Recognition of a loop-rich hydrolase surface by an antibody Fv

A surface made mostly of loops presents a mixed chemical problem: carboxylates need countercharges, exposed backbone needs hydrogen bonds, and nonpolar side chains need cover. Such a site on an alpha/beta hydrolase from Clostridium butyricum was the target for an antibody Fv. All structures were computed, and each effect reported here rested on a prediction model's assessment of the interface rather than on measurement.

Target sequence: MRLEDIKLWEKNVPDADLISTIEDLNNEGLPTLTPYLLKGEKPRTAIIVCPGGSFQFRASIEGEPIAKWLNQIGINAFVLNYRVAPFTPFTSTKDAVRAVRYIRYHALKFNIDPERIGMIGFSAGGYLTAFVGTRFDNGIIEPDSRNAQIMSMF

Starting design: VH: QVQLVESGGGVVQPGRSLRLSCAASGFTFSKSKMHWVRQAPGKGLEWVAVMSKKKDKKDYVDSVKGRFTISRDNSKNTLYLQMNRLRAEDTAVYYCARLQRRIGRPYSDDSERYRDVWGQGTTVTVSS VL: DIQMTQSPSSLSASVGDRVTITCRASQGIKLVLGWYQQKPGKAPKRLIYAASILESGVPSRFSGSGSGTEFTLTISSVQPEDFVTYYCLQQRKRPDTFGGGTKVEIK

Predicted structure:
């Protein structure tokens, strides 16, 4: 079931020099998560979907259709609406890392197994998936083994 | 199908008042910032005022501050400009506009909701 | 307030010519600049936003460039319908401000 978009950053959006205030941009340029959550009592695996688009845009056909397919096979999904041009890919990587941390922190709220959070990405979104995977798998950002997460790339 | 239609223009003497209306259709008016822009005969475009979505956050060009009041009625999808103490230099075509401040194109398709929309304008003439 | 100095105020060109129009901002506006076209008796139409991004349906002969304080609209091969007036608009800081306009005339 698709839910209302979640603001990825509450107050201090990093690299936000281009944004005067959130209200002024009609949410354009805000990174968000679009949740696609399944009903039930048992916590489920979640996968973050990162659409491609060469960091210039986010391809719509690589977002919601993928999330709905994941729901059909019993997996919770979030489409990551990461920042693209005029923001640099460096900013996009911050959004991807934040997305994993946000979902893990709120895993109980979403009825998600916090040890079963993965990512799938297409093109530029695949770069983000690989970037996050190297940071979590190697412990660069999350050195505690309890913070290690299951990453899935298809 | 997205449309803005201005009305209420006319010929008035200096010092008098006029109220302009702008009827909106084809989009979610209550979620849009709305602007007035004017153009004096043979002159360039001048931004006049903006009003926020549902709150009374307003801004004006200095030349009209204290004389003009922008307002909206979201239940009627209508934007207003109350113009008091009119002067000859207020003579212009007045446009109602939905101006979208965009910094990128983050979606693969181009959506009508992100486009600027302009009315056809209504003429105000301030003459003795 | 941010002043937008647009130049030239008018220019003459023949069909097929390359046309360049410039706007300079009195303060940095990053990329928060639009380019508008206005035909006589009509409302303005936005051609370009974010300094360089074309609106859907705008011919590819139009392009925009610049950031900060210096911005350029280019028409690579001007067509008969392009002999109209163009404006830049900054929306970085209220009040929003237009450039003075550039009338493109047929030679």
């Amino acid at each position: 079931m698709r839910l209302e978009d979640i603001k990825l950053w509450e107050k201090n959006v990093p690299d936000a020099d281009l944004i005067s205030t959130i209200e002024d941009l009609n949410n354009e340029g805000l990174p968000t998560l679009t949740p696609y959550l399944l009903k039930g009592e048992k916590p489920r695996t979640a996968i973050i979907v990162c659409p491609g688009g060469s960091f210039q845009f986010r391809a719509s056909i690589e977002g919601e259709p993928i999330a709905k397919w994941l729901n059909q096979i019993g997996i919770n999904a979030f489409v990551l609406n990461y920042r693209v041009a005029p923001f640099t890919p460096f900013t996009s990587t911050k959004d991807a890392v934040r997305a994993v941390r946000y979902i893990r922190y709120h895993a109980l709220k979403f009825n998600i197994d916090p040890e079963r959070i993965g990512m799938i990405g297409f093109s530029a979104g695949g770069y983000l998936t690989a970037f996050v995977g190297t940071r979590f798998d190697n412990g660069i950002i999350e050195p505690d083994s309890r913070n290690a997460q299951i990453m899935s790339m298809f | 199908q997205v449309q803005l239609v201005e009305s209420g223009g006319g010929v008035v003497q200096p010092g008098r008042s006029l109220r302009l209306s702008c009827a909106a259709s084809g989009f979610t008016f209550s979620k849009s910032k709305m602007h007035w822009v004017r153009q004096a005969p043979g002159k360039g475009l001048e931004w006049v005022a903006v009003m926020s979505k549902k709150k009374d956050k307003k801004d004006y060009v200095d030349s009209v501050k204290g004389r003009f009041t922008i307002s909206r009625d979201n239940s009627k999808n209508t934007l207003y400009l109350q113009m008091n103490r009119l002067r000859a230099e207020d003579t212009a075509v007045y446009y109602c506009a939905r101006l979208q401040r965009r910094i990128g194109r983050p979606y693969s398709d181009d959506s009508e909701r992100y486009r600027d929309v302009w009315g056809q304008g209504t003429t105000v003439t301030v003459s003795s | 307030d941010i002043q937008m100095t647009q130049s030239p105020s008018s220019l003459s060109a023949s069909v097929g010519d390359r046309v360049t129009i410039t706007c300079r901002a009195s303060q940095g506006i990053k990329l928060v600049l639009g380019w508008y076209q206005q035909k006589p008796g009509k409302a303005p139409k936005r051609l370009i936003y974010a300094a360089s991004i074309l609106e859907s349906g705008v011919p590819s002969r139009f392009s925009g460039s610049g950031s900060g304080t210096e911005f350029t609209l280019t028409i690579s091969s001007v067509q008969p319908e392009d002999f109209v007036t163009y404006y830049c608009l900054q929306q970085r800081k209220r009040p929003d401000t237009f450039g003075g306009g550039t009338k493109v005339e047929i030679k």

Numbering is sequential along each chain. Antibody residues are marked VH or VL, and unmarked residues belong to the target.

In the starting design, which served as the first lead, VH Lys33, Lys57, Arg101 and Arg102 formed salt bridges with the target's Glu23, Asp24 and Glu28. CDR-H3 also paired with the backbone of Arg58, while VH Ile103 and VL Leu31 covered nonpolar side chains around Leu18.

The first design changed VH tyrosine 107 to asparagine and VH serine 108 to arginine, and showed greatly reduced predicted binding. The tyrosine had only grazed Phe57 and Arg58, but the serine had lain against Phe57 and Ala59 and hydrogen-bonded to Arg58 and Ser60. Arginine may have been too large there, although the variant could not be placed reliably.

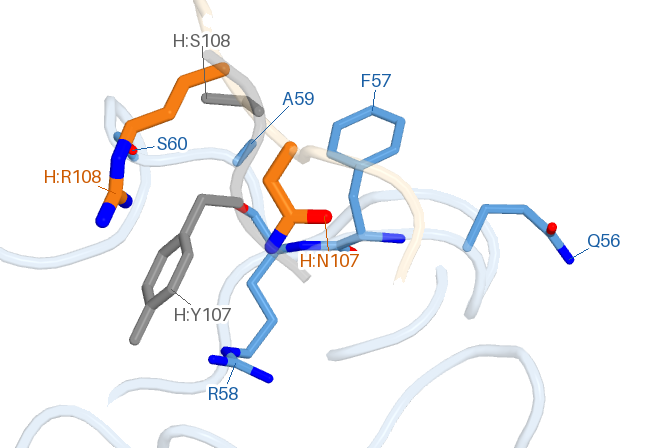
VH tyrosine 107 to asparagine and serine 108 to arginine, overlaid on the earlier pose near target Phe57 to Ser60, with old side chains gray, new ones orange and target residues blue. The close-ups each come from a single predicted structure, whose polar contacts are dashed; the text follows the consensus of the predictions, so the two can differ.

Changing VL leucine 31 to tyrosine and VL lysine 93 to arginine probably left the antibody binding less tightly, according to the model. The leucine had rested on Leu18 and Pro86, whereas the lysine had no steady partner. No dependable pose emerged, so a poor fit of the larger ring remained a conjecture.

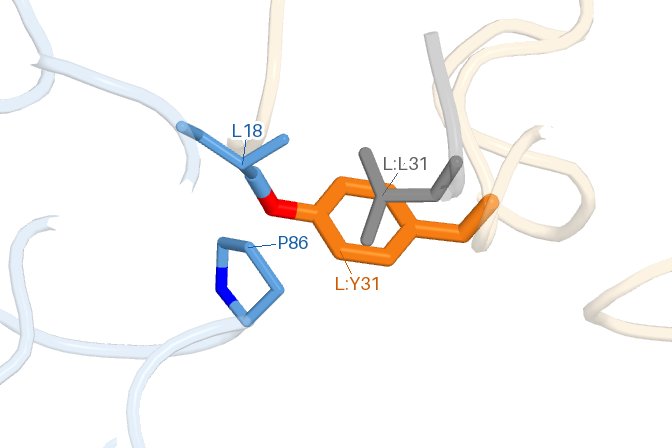
VL leucine 31 to tyrosine, beside target Leu18 and Pro86.

With VH arginine 105 changed to leucine and VH tyrosine 107 to phenylalanine, there was reason to expect much weaker binding than in the current lead. Both original residues had merely brushed the stretch from Gln56 to Arg58, and the new arrangement was uncertain. A charge and a hydroxyl were removed, but the contacts did not explain so large a loss.

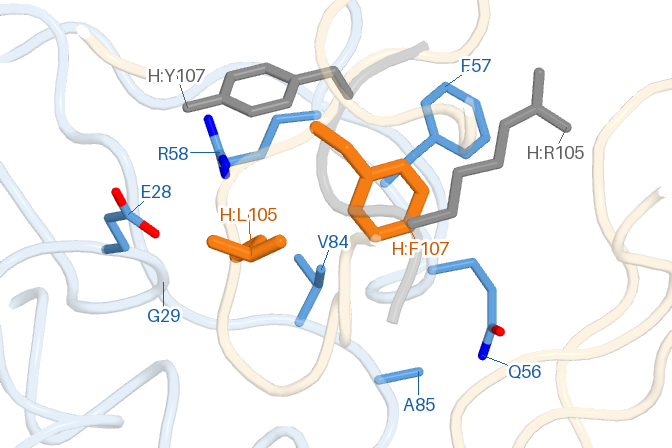
VH arginine 105 to leucine and tyrosine 107 to phenylalanine, near target Gln56, Phe57 and Arg58.

For the design taking VH arginine 102 to methionine and VH tyrosine 107 to arginine, predicted affinity fell sharply. Its contacts could not be assigned, but methionine could not have kept the salt bridge to Glu28, and a new cation near Arg58 may have added repulsion.

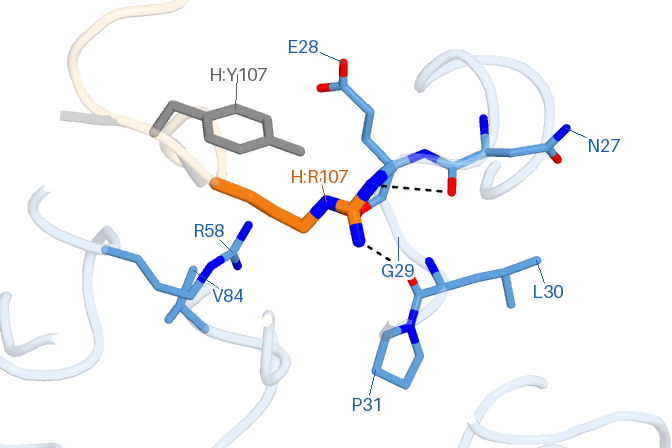
VH tyrosine 107 to arginine, near target Glu28, Gly29 and Arg58.

When VH arginine 102 to glutamine, VH arginine 105 to phenylalanine, VH tyrosine 107 to histidine and VL leucine 31 to isoleucine were introduced together, binding was predicted to weaken. The charge facing Glu28 was again lost, a plausible cost, though four substitutions and an unsettled pose allowed no single attribution.

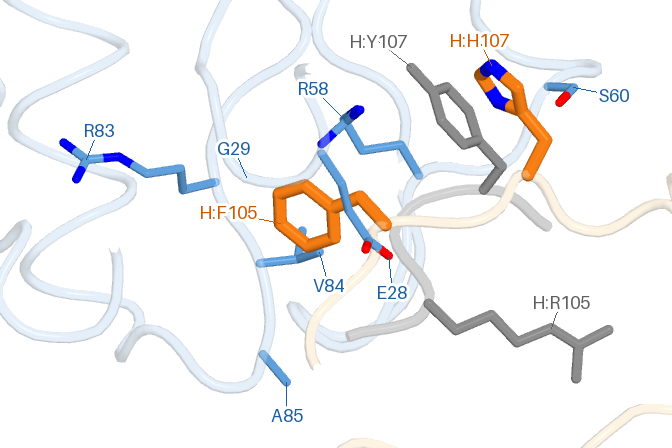
VH arginine 105 to phenylalanine and tyrosine 107 to histidine, overlaid on the earlier pose near target Glu28, Arg58 and Ser60.

In the modelled complex, a design changing VH glycine 104 to glutamine and VH arginine 105 to threonine bound less favorably than the current lead. The glycine had lightly touched Glu28, Ala85 and Pro86. A side chain there may have crowded the target or restricted the loop's backbone, but no trustworthy structure showed this.

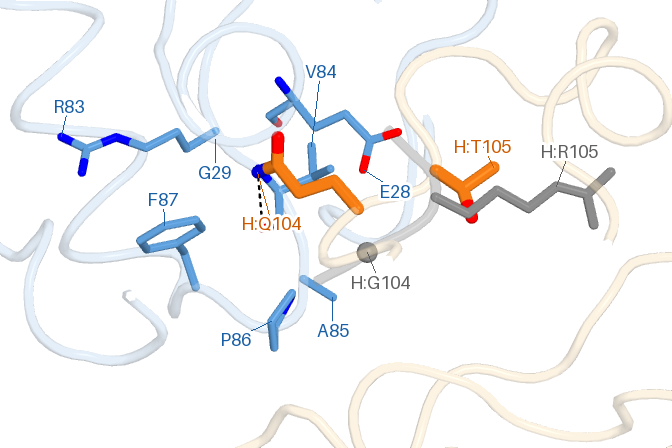
VH glycine 104 to glutamine and arginine 105 to threonine, near target Glu28, Ala85 and Pro86.

The next design combined VH arginine 102 to threonine, VH glycine 104 to aspartate, VH serine 108 to valine and VL arginine 92 to glutamine, and showed greatly reduced computed binding. Its placement was unresolved. It gave up the cation paired with Glu28 and the hydroxyl beside Ser60, and put an acid where glycine had approached Glu28, any of which could have contributed.

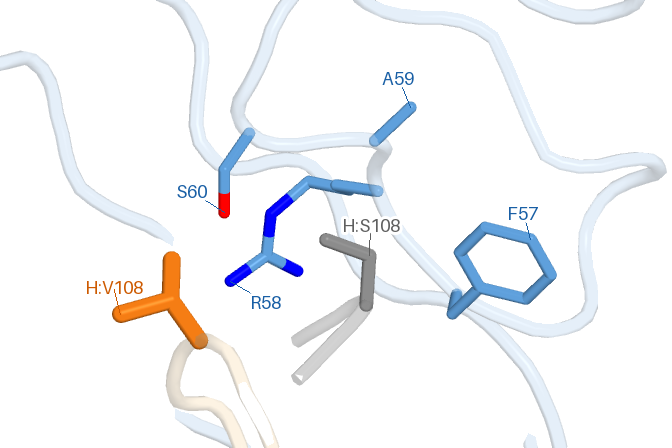
VH serine 108 to valine, overlaid on the earlier pose beside target Phe57, Ala59 and Ser60.

Changing VH serine 52 to histidine and VH proline 106 to glutamine probably left the antibody binding more tightly, as modelled. The histidine just reached Asp24, where serine had made no steady contact. The glutamine kept proline's contact with Glu28 and its backbone bond to Arg58, and added another hydrogen bond to that arginine. Nearby, VH Ile103, Arg105 and Tyr107 settled against the target's Gly29, Phe57 and Arg58, respectively, suggesting a better seated loop. Both substitutions entered the current lead.

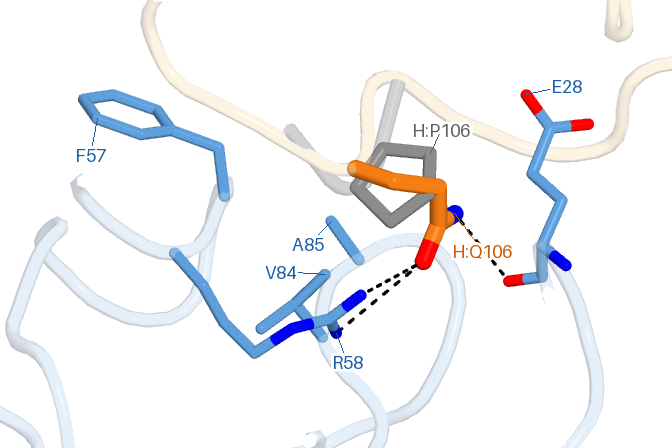
VH proline 106 to glutamine, beside target Glu28, Phe57 and Arg58.

For the design taking VL arginine 92 to leucine and VL proline 95 to lysine, predicted affinity rose relative to the current lead. The arginine had skimmed Asp17, Ser20 and Thr21, whereas leucine lay against Ile22, a nonpolar match that may explain the gain. VL position 95 had no steady contact before or after. Both substitutions were kept, although VH Lys33 lost its packing against Asp24, as did VH Ile103 against Gly29.

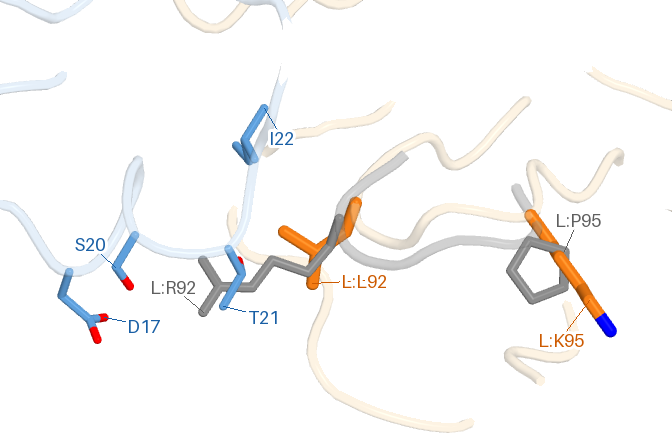
VL arginine 92 to leucine and proline 95 to lysine, with target Asp17, Ser20, Thr21 and Ile22.

With VH glycine 104 changed to isoleucine and VH tyrosine 107 to alanine, there was reason to expect much weaker binding. In the current lead the tyrosine leaned on Arg58 and hydrogen-bonded to Asn81, which a methyl group could hardly reproduce. Bulk in place of glycine may also have interfered, though the new geometry was uncertain.

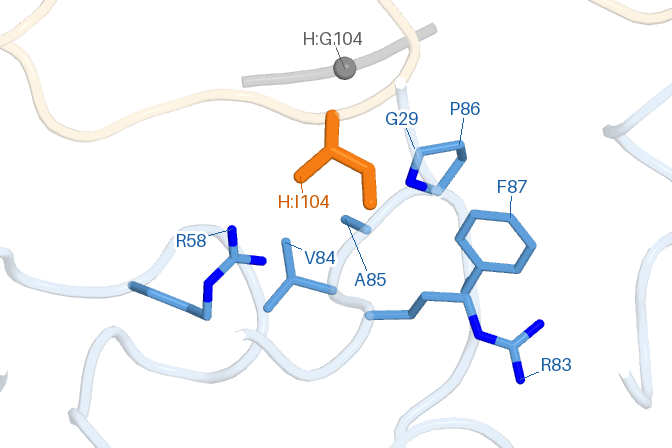
VH glycine 104 to isoleucine, near target Gly29, Ala85 and Pro86.

For the design taking VH arginine 101 to glutamate and VH tyrosine 114 to leucine, computed affinity fell steeply. The arginine had rested on Ile22, while the tyrosine had no lasting target contact. No reliable complex formed in the prediction, but charge reversal near the acidic Glu23 and Asp24 was a plausible cause.

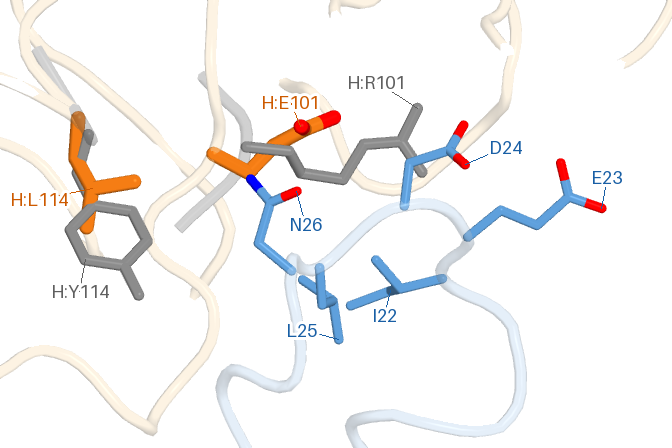
VH arginine 101 to glutamate and tyrosine 114 to leucine, overlaid on the earlier pose near target Ile22 to Asn26.

When VH lysine 33 to glutamate and VH arginine 105 to tyrosine were introduced, binding was predicted to weaken. The tyrosine preserved contact with Phe57, and VH Arg101 and Tyr107 gained contacts with the target's Leu25 and Ser60, respectively. The glutamate, however, lost lysine's light touch on Asp24, so repulsion between acids may have outweighed those gains.

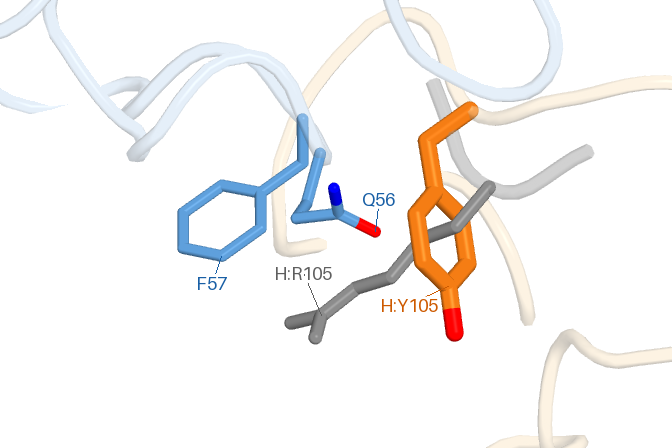
VH arginine 105 to tyrosine, beside target Gln56 and Phe57.

In the modelled complex, a design changing VH isoleucine 103 to valine and VH glutamine 106 to tyrosine bound far less favorably than the current lead. Both original residues had pressed against Glu28. The variant's contacts were undetermined, but a shorter nonpolar side chain and loss of the amide beside Arg58 could each have mattered.

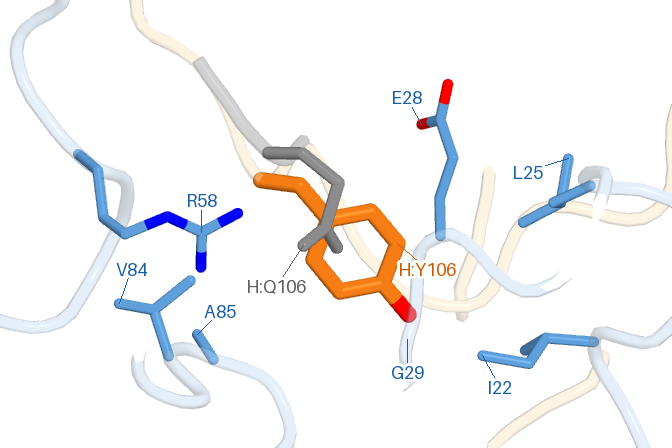
VH glutamine 106 to tyrosine, near target Glu28, Gly29 and Arg58.

A design combining VH tyrosine 107 to tryptophan, VH aspartate 109 to glycine, VL leucine 31 to isoleucine and VL glutamine 91 to histidine showed improved predicted binding. Tryptophan traded the hydrogen bond to Asn81 for broad packing across Pro51, Arg58, Ala59, Ser60, Val79 and Asn81. Glycine bonded to Ser60 through its backbone, replacing aspartate's bond, isoleucine stayed on Pro86, and VL position 91 still lacked a steady partner. VH Arg101 also gained contact with Leu25, and VL Lys30 with Leu18 and Ile22. The indole offered the most visible explanation, but its effect was not isolated. All four substitutions were kept.

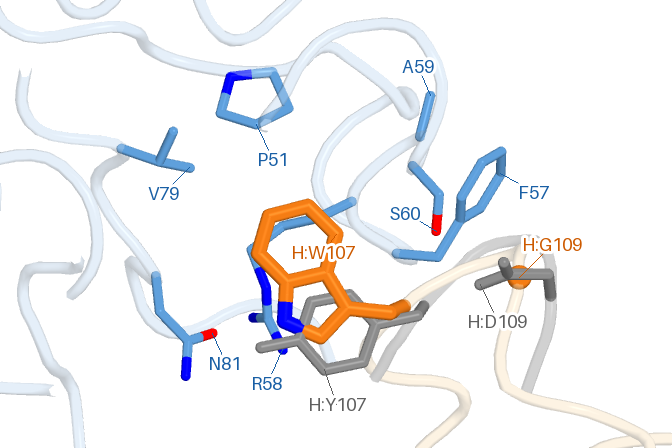
VH tyrosine 107 to tryptophan and aspartate 109 to glycine, among target Pro51, Arg58, Ser60, Val79 and Asn81.

This design was the best overall, with far better predicted binding than the start and an interface modelled with moderate confidence.

Final design: VH: QVQLVESGGGVVQPGRSLRLSCAASGFTFSKSKMHWVRQAPGKGLEWVAVMHKKKDKKDYVDSVKGRFTISRDNSKNTLYLQMNRLRAEDTAVYYCARLQRRIGRQWSGDSERYRDVWGQGTTVTVSS VL: DIQMTQSPSSLSASVGDRVTITCRASQGIKIVLGWYQQKPGKAPKRLIYAASILESGVPSRFSGSGSGTEFTLTISSVQPEDFVTYYCLQHLKRKDTFGGGTKVEIK

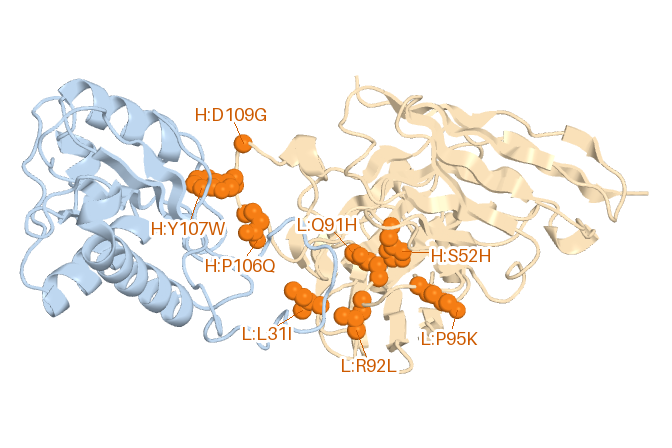
The whole final complex, with the target pale blue, the antibody pale orange and side chains that differ from the start as orange spheres.

The predictions favored an interface carried by CDR-H3, whose backbone bonded to Glu28, Arg58 and Ser60. Within VH, they favored a nonpolar isoleucine at 103, glycine at 104, a hydrogen-bonding amide at 106, a broad aromatic ring at 107 and a small serine at 108. Cations bordered the acidic loop, with VH Lys33, Lys57 and Arg102 pairing with the target's Asp24, Glu23 and Glu28, respectively, and VH Arg101 bonding to the backbone of Glu23. Aliphatic side chains at VL 31 and VL 92 covered Pro86 and Ile22.

Because substitutions always came in groups, the cautions remained inferences. The predictions disfavored designs with acids at VH 33 or 101, no positive charge at VH 102, a side chain at VH 104, more bulk at VH 108, or tyrosine at VH 106 or VL 31.